# Mutating a minibinder against a Clostridiaceae MmcQ-like protein

The target is an MmcQ-like protein from Clostridiaceae.

Target sequence: MSENYRDMIIGHALSKKRAVSSFPFDDTTEVFKVSGRIFMLVNKEEPFEISLKCDPQRAVELRSMFGFIRPGYHLNKKHWITVAVEGSMGIGFYEELIDHSYQQVVNKLTKSEKDELRDTE

Starting binder sequence: GEPPQLSSEQAERLLERVFRVVESDPGEAERILRELRERSGDNDEAVEAYFRGLARLRRYRRRKAAAQ

All structures and binding effects described here are computed predictions, and none has been measured.

## 1. D44Y/R52I

D44Y/R52I yields a binder predicted to grip the target less firmly than the starting design, which remains the parent sequence. Both mutations exchange a charged residue in the binder's third helix for a more hydrophobic one. Neither design settles into a reliable binding pose, so contacts cannot explain the loss.

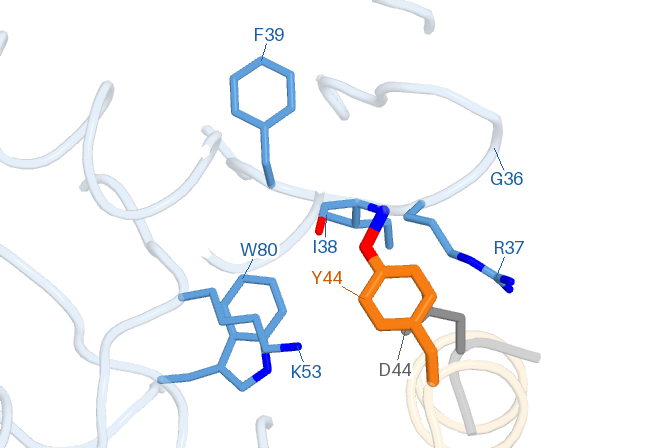
D44Y near target Arg37, Ile38, Lys53 and Trp80, with the old side chain in gray, the new one in orange and target residues in blue. Only one of the repeated predictions is pictured each time, with dashes for its possible hydrogen bonds; a bond that most other predictions lack is treated as absent in the text.

## 2. G41L/D44L

Predicted binding after G41L/D44L is weaker, and the parent sequence stays. Leucines replace a flexible loop glycine and the aspartate in the third helix, but the binder's placement remains uncertain. Both losses so far remove Asp44, a tentative hint that its acidic group is useful.

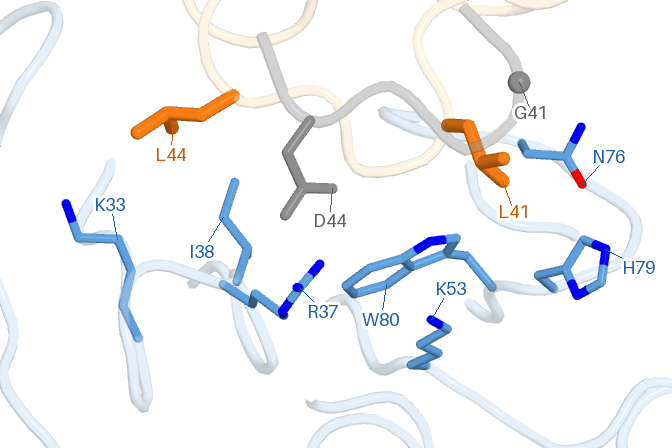
G41L/D44L near target Ile38, Lys53, Asn76 and His79.

## 3. G41Q/R52L

Introducing G41Q/R52L leaves the predicted affinity about level, so the pair is not kept. The variant does adopt a defined pose, which the parent sequence lacks: Gln41 in the binder's loop rests against target Asn76, and Leu52 meets target Phe25. A hydrophobic side chain is a plausible partner for that ring, although these contacts bring no clear gain.

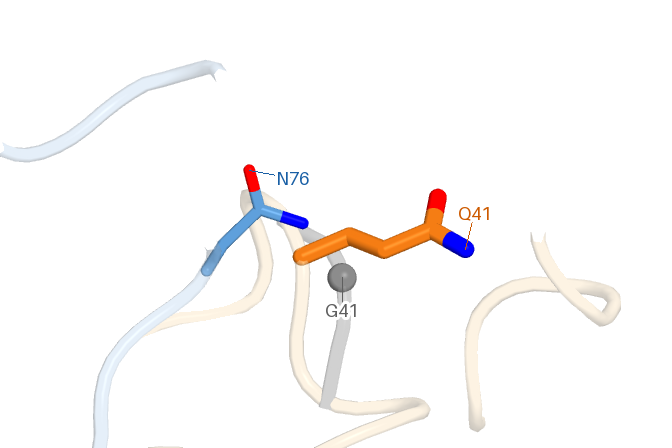
G41Q beside target Asn76.

## 4. L54A/R59N

After L54A/R59N, the binder is expected to roughly match the parent sequence in affinity, and neither mutation is retained. Both shorten side chains in the third helix, and one removes a positive charge. With no dependable pose before or after, the tie says little about either position.

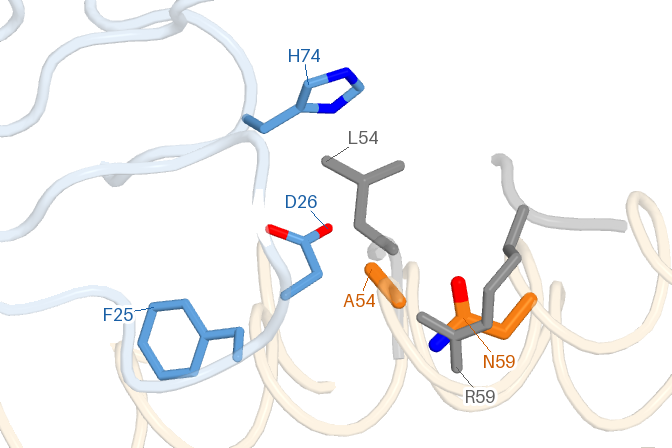
L54A/R59N near target Phe25, Asp26 and His74.

## 5. D42L/R52Y

D42L/R52Y yields a binder modelled to hold the target more firmly, and it becomes the parent sequence. A defined pose emerges. Leu42, in the binder's loop, lies against target Lys53, His79 and Lys108, while Tyr52, in the third helix, meets target Pro24 and Phe25.

Leucine can cover the hydrocarbon stems of lysines, and an aromatic ring suits both proline and phenylalanine. The pair may therefore anchor two separate patches, though their individual contributions are unknown.

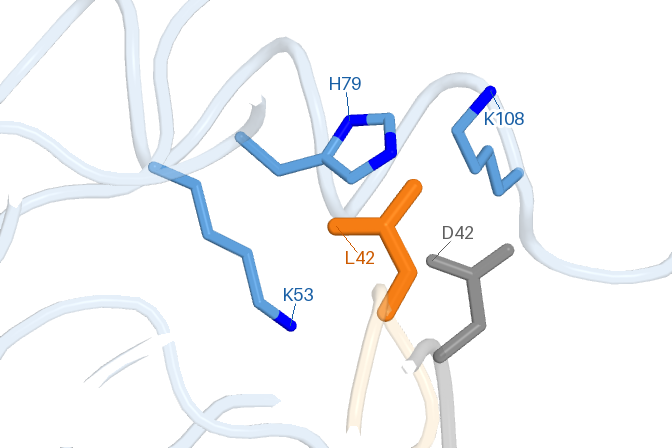
D42L with target Lys53, His79 and Lys108.

## 6. Y50Q/L54W

Computed binding after Y50Q/L54W is far weaker, and the variant is discarded. In the parent sequence, Tyr50 and Leu54 sit a turn apart on the third helix and both touch target His74, with the tyrosine also hydrogen-bonding to it. The variant has no reliable pose. Glutamine gives up the aromatic surface and tryptophan adds considerable bulk, either of which could spoil the fit around the histidine.

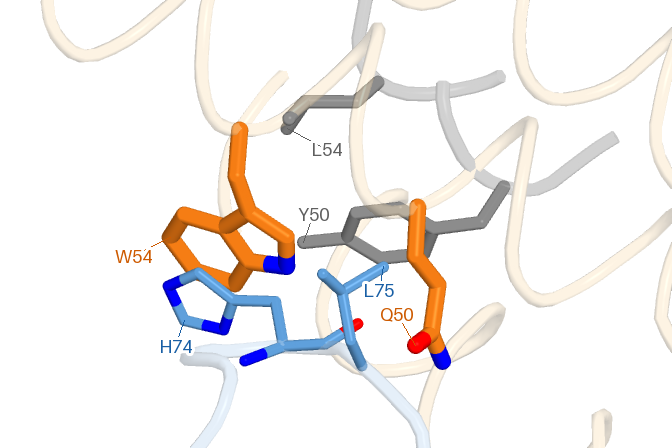
Y50Q/L54W beside target His74 and Leu75.

## 7. E38K/F51Q

Introducing E38K/F51Q sharply lowers the predicted affinity, leaving the parent sequence in place. Glu38, in the binder's second helix, only grazes target Asn76, whereas Phe51 in the third nestles among target Phe25, Leu41, His74 and Leu75. The defined pose disappears. Placing a polar amide in this largely hydrophobic site is the likelier cause, although the charge reversal at position 38 may contribute.

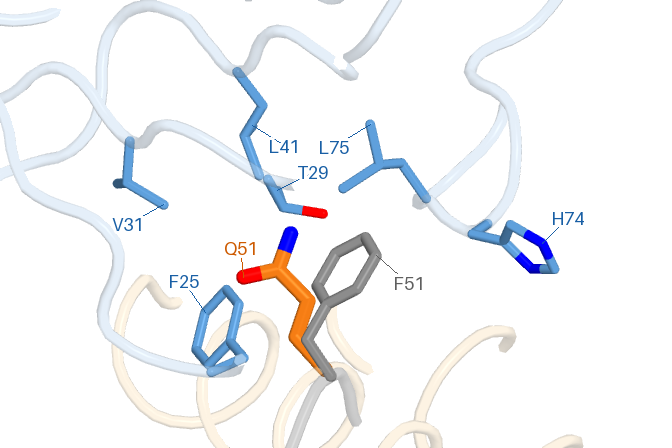
F51Q, laid onto the parent sequence's pose, among target Phe25, Leu41, His74 and Leu75.

## 8. G27A/R34E/R37L

After G27A/R34E/R37L, the binder shows a predicted gain in affinity, and all three mutations are carried forward. They lie in the second helix, where positions 27 and 34 make no steady target contact before or after. Leu37 touches target His74 and Leu75, just as Arg37 does in the parent sequence.

Leucine may suit that patch by offering nonpolar surface without a charge, and alanine generally stabilizes a helix relative to glycine. The unchanged contacts cannot show which effect matters.

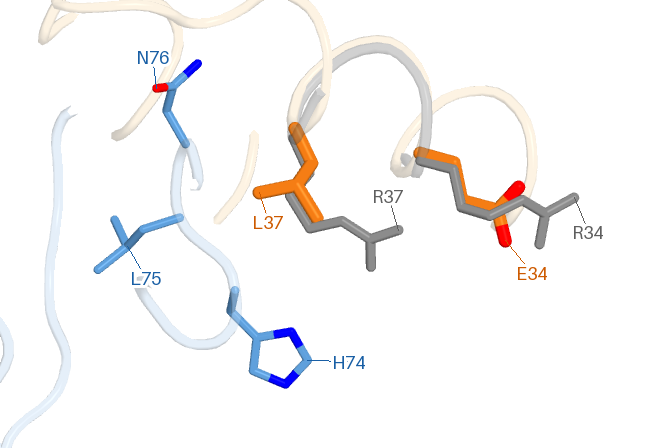
R34E/R37L near target His74, Leu75 and Asn76.

## 9. V47I/R58E

V47I/R58E yields a binder expected to grip the target much less firmly, so the parent sequence stands. In its third helix, Val47 brushes target Ile38 and Leu75, and Arg58 hydrogen-bonds to target His74. The variant cannot be placed with confidence. Glutamate's shorter, oppositely charged side chain may fail to replace that bond, or isoleucine's extra carbon may crowd the interface.

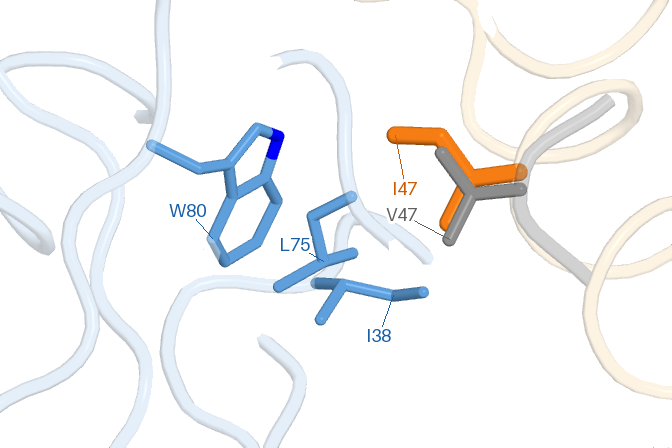
V47I near target Ile38, Leu75 and Trp80.

## 10. L37N/G41S

Binding after L37N/G41S is predicted to be much weaker, and both mutations are dropped. The parent sequence sets Leu37 against target His74 and Leu75, while its loop residue Gly41 skims target Asn76, His79 and Trp80. No clear pose survives. Asparagine lacks the hydrocarbon surface that both leucine and arginine offer at position 37, and serine may restrict the loop.

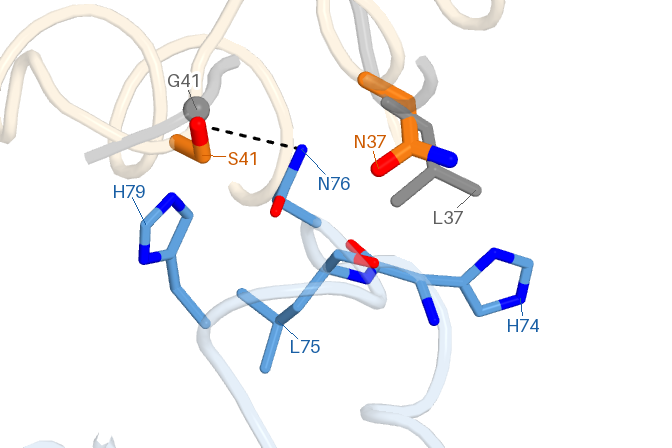
L37N/G41S near target His74, Leu75, Asn76 and His79.

## 11. E38N/S40T/E48L

Introducing E38N/S40T/E48L greatly reduces the modelled affinity, and the parent sequence is unchanged. Binder Glu38 and Ser40 make only glancing contact with target Asn76. Glu48, in the third helix, does more, lying along target Phe25 and Ile38 and forming a salt bridge with target Lys33. Leucine cannot supply that charge, which may explain why the pose dissolves, though the other mutations could share responsibility.

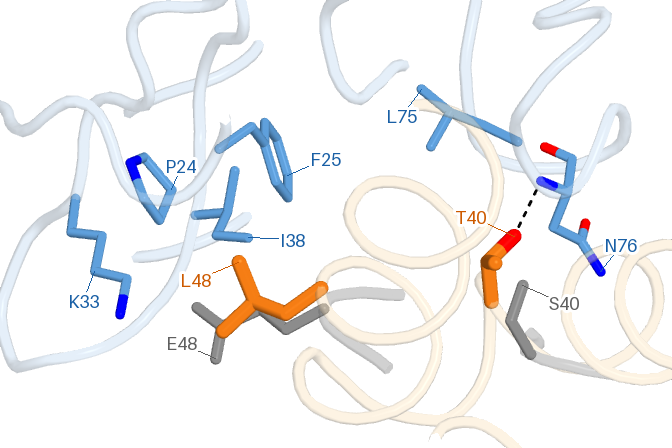
S40T/E48L near target Phe25, Lys33, Ile38 and Asn76.

## 12. E12R/S40M

After E12R/S40M, the binder is predicted to gain affinity, and this variant becomes the parent sequence. Position 12, in the first helix, has no steady target contact with either residue. In the second helix, Met40 reaches target Leu75, where serine only grazes target Asn76, and binder Val47 also settles against Leu75. The long, flexible methionine plausibly fills out this hydrophobic cluster, although an indirect effect of Arg12 cannot be excluded.

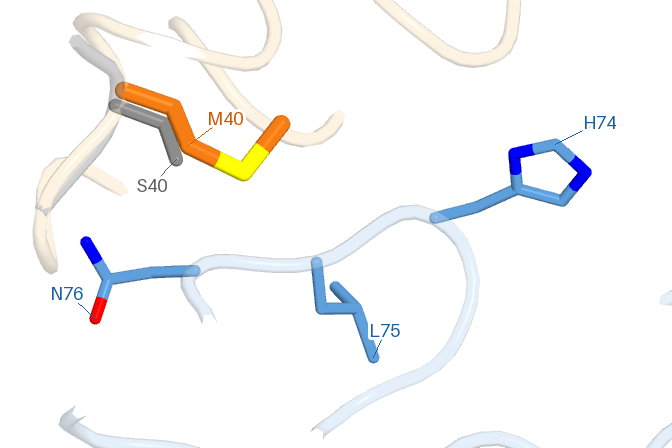
S40M beside target His74, Leu75 and Asn76.

## 13. F19Y/L36I

F19Y/L36I yields a binder computed to hold the target more tightly, and both mutations are adopted. Tyrosine adds a hydroxyl in the first helix, and isoleucine shifts a side-chain branch in the second. Neither position touches the target consistently before or after, so contacts do not explain the gain. A change in how the binder's own helices fit together is one possibility.

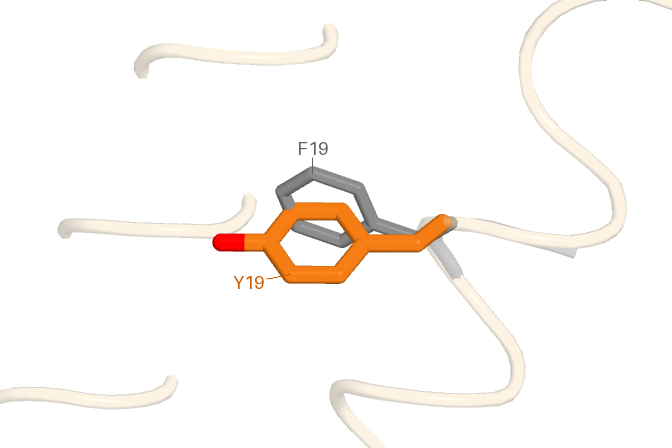
F19Y, with no target residue close enough to be drawn.

## 14. L37I/L42Y/L54N

Modelled binding after L37I/L42Y/L54N is far weaker, so the parent sequence is kept. The binder shifts on the target. Ile37 retains target His74 and gains a backbone hydrogen bond with target Asn76, but loses leucine's contact with target Leu75. Tyr42 still meets target Lys53 and His79 and adds a hydrogen bond to the backbone of target Cys54. Asn54 loses leucine's hold on His74.

The new hydrogen bonds apparently do not compensate for the lost nonpolar contacts and the altered pose.

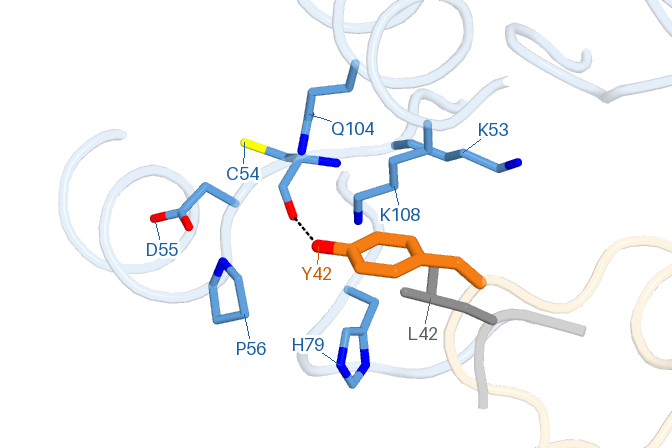
L42Y with target Lys53, Cys54, His79 and Lys108.

## 15. L37M/D44Q/F51L

Introducing L37M/D44Q/F51L steeply lowers the expected affinity, and the variant is set aside. In the parent sequence, Asp44 rests against target Ile38, hydrogen-bonds to its backbone and forms a salt bridge with target Lys53. Glutamine removes the charge, Leu51 withdraws the ring from among target Phe25, Leu41, His74 and Leu75, and Met37 reshapes the side chain facing the latter two. The pose becomes uncertain, and these individually modest changes may add up.

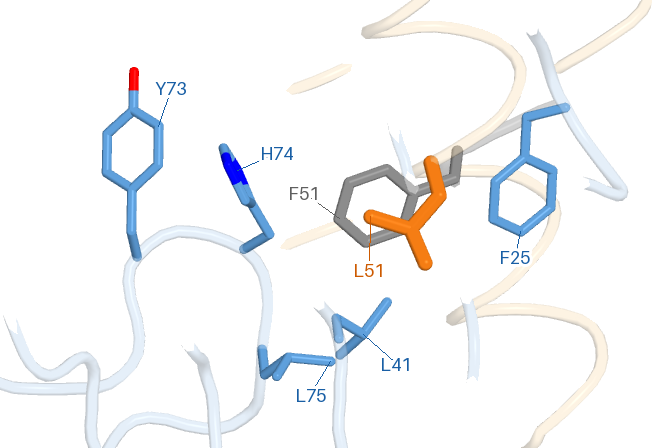
F51L among target Phe25, Leu41, His74 and Leu75.

## 16. G41Y/F51N

After G41Y/F51N, the binder shows a large predicted loss in affinity relative to the parent sequence, which is retained. Tyrosine adds bulk where Gly41 only skirts target Asn76, and asparagine puts a small polar group in the hydrophobic site of Phe51. No reliable pose remains. Every replacement of Phe51 so far accompanies a large loss, suggesting that the ring matters, although none is tested alone.

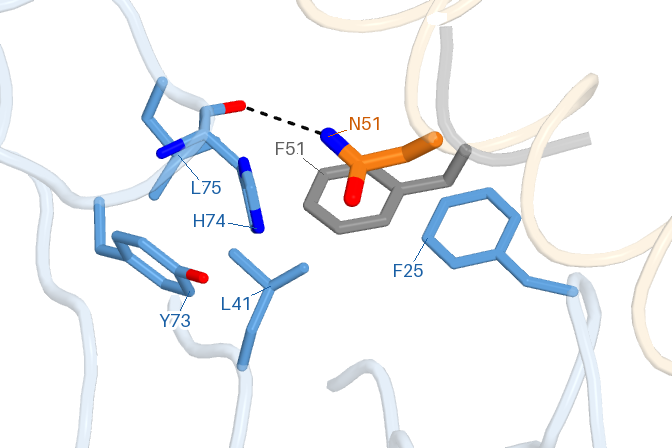
F51N among target Phe25, Leu41, His74 and Leu75.

## 17. M40T/G41N

M40T/G41N yields a binder predicted to grip the target far less firmly, and it is not adopted. Met40 in the parent sequence spans target Leu75 and Asn76, with Gly41 just touching the latter. The variant lacks a defined pose. Threonine is probably too short to stand in for methionine, and its branching is less favorable in a helix. Asparagine may also disturb the loop, though round 3 suggests that position 41 can accept a side chain in some settings.

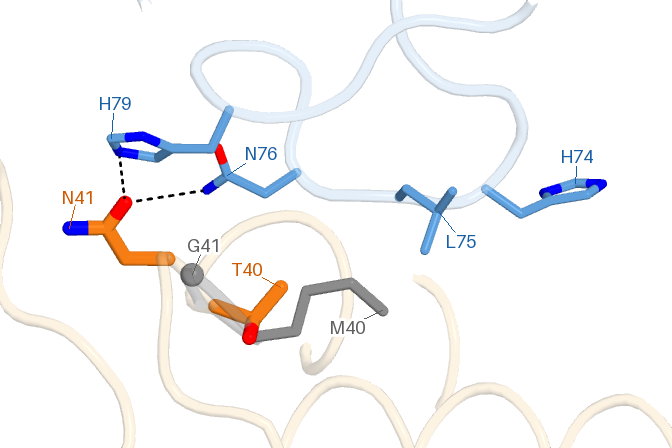
M40T/G41N near target His74, Leu75, Asn76 and His79.

## What the predictions favor

The best design is the one from round 13, carrying E12R/F19Y/G27A/R34E/L36I/R37L/S40M/D42L/R52Y. It has a confidently modelled interface and is predicted to bind far more strongly than the starting design.

Final binder sequence: GEPPQLSSEQARRLLERVYRVVESDPAEAERILEEILERMGLNDEAVEAYFYGLARLRRYRRRKAAAQ

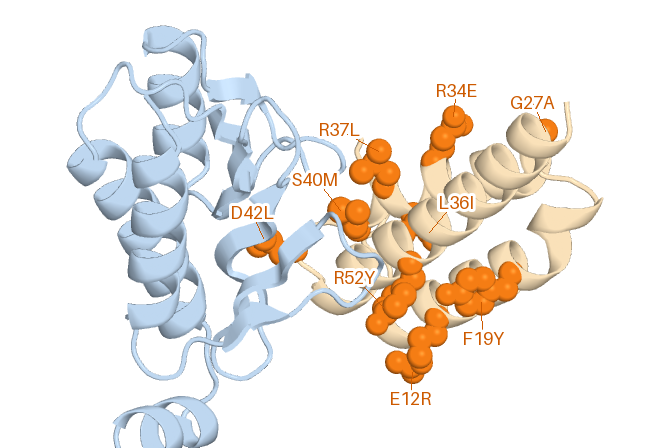
The final complex, with the target in pale blue, the binder in pale orange and side chains that differ from the start as orange spheres.

The predictions favor a binder that covers target Phe25, His74 and Leu75 with nonpolar surface, centered on an aromatic Phe51. Binder Leu37, Met40 and Val47 surround Leu75, while Leu37, Leu54 and the hydrogen-bonding Tyr50 engage His74. Tyr52 and the small Ala55 extend the contact with Phe25, and Leu42 lies against target Lys53 and His79. Acidic side chains are favored at binder positions 44 and 48, where they pair with target Lys53 and Lys33.

The changes to avoid are removing those charges, shrinking Phe51, placing short polar residues at positions 37, 40 or 54, and disturbing Tyr50 or Arg58 near target His74. Glycine remains the safest choice at binder position 41. Because every round combines mutations, these preferences are inferences, but together they point to a closely fitted hydrophobic center supported by salt bridges.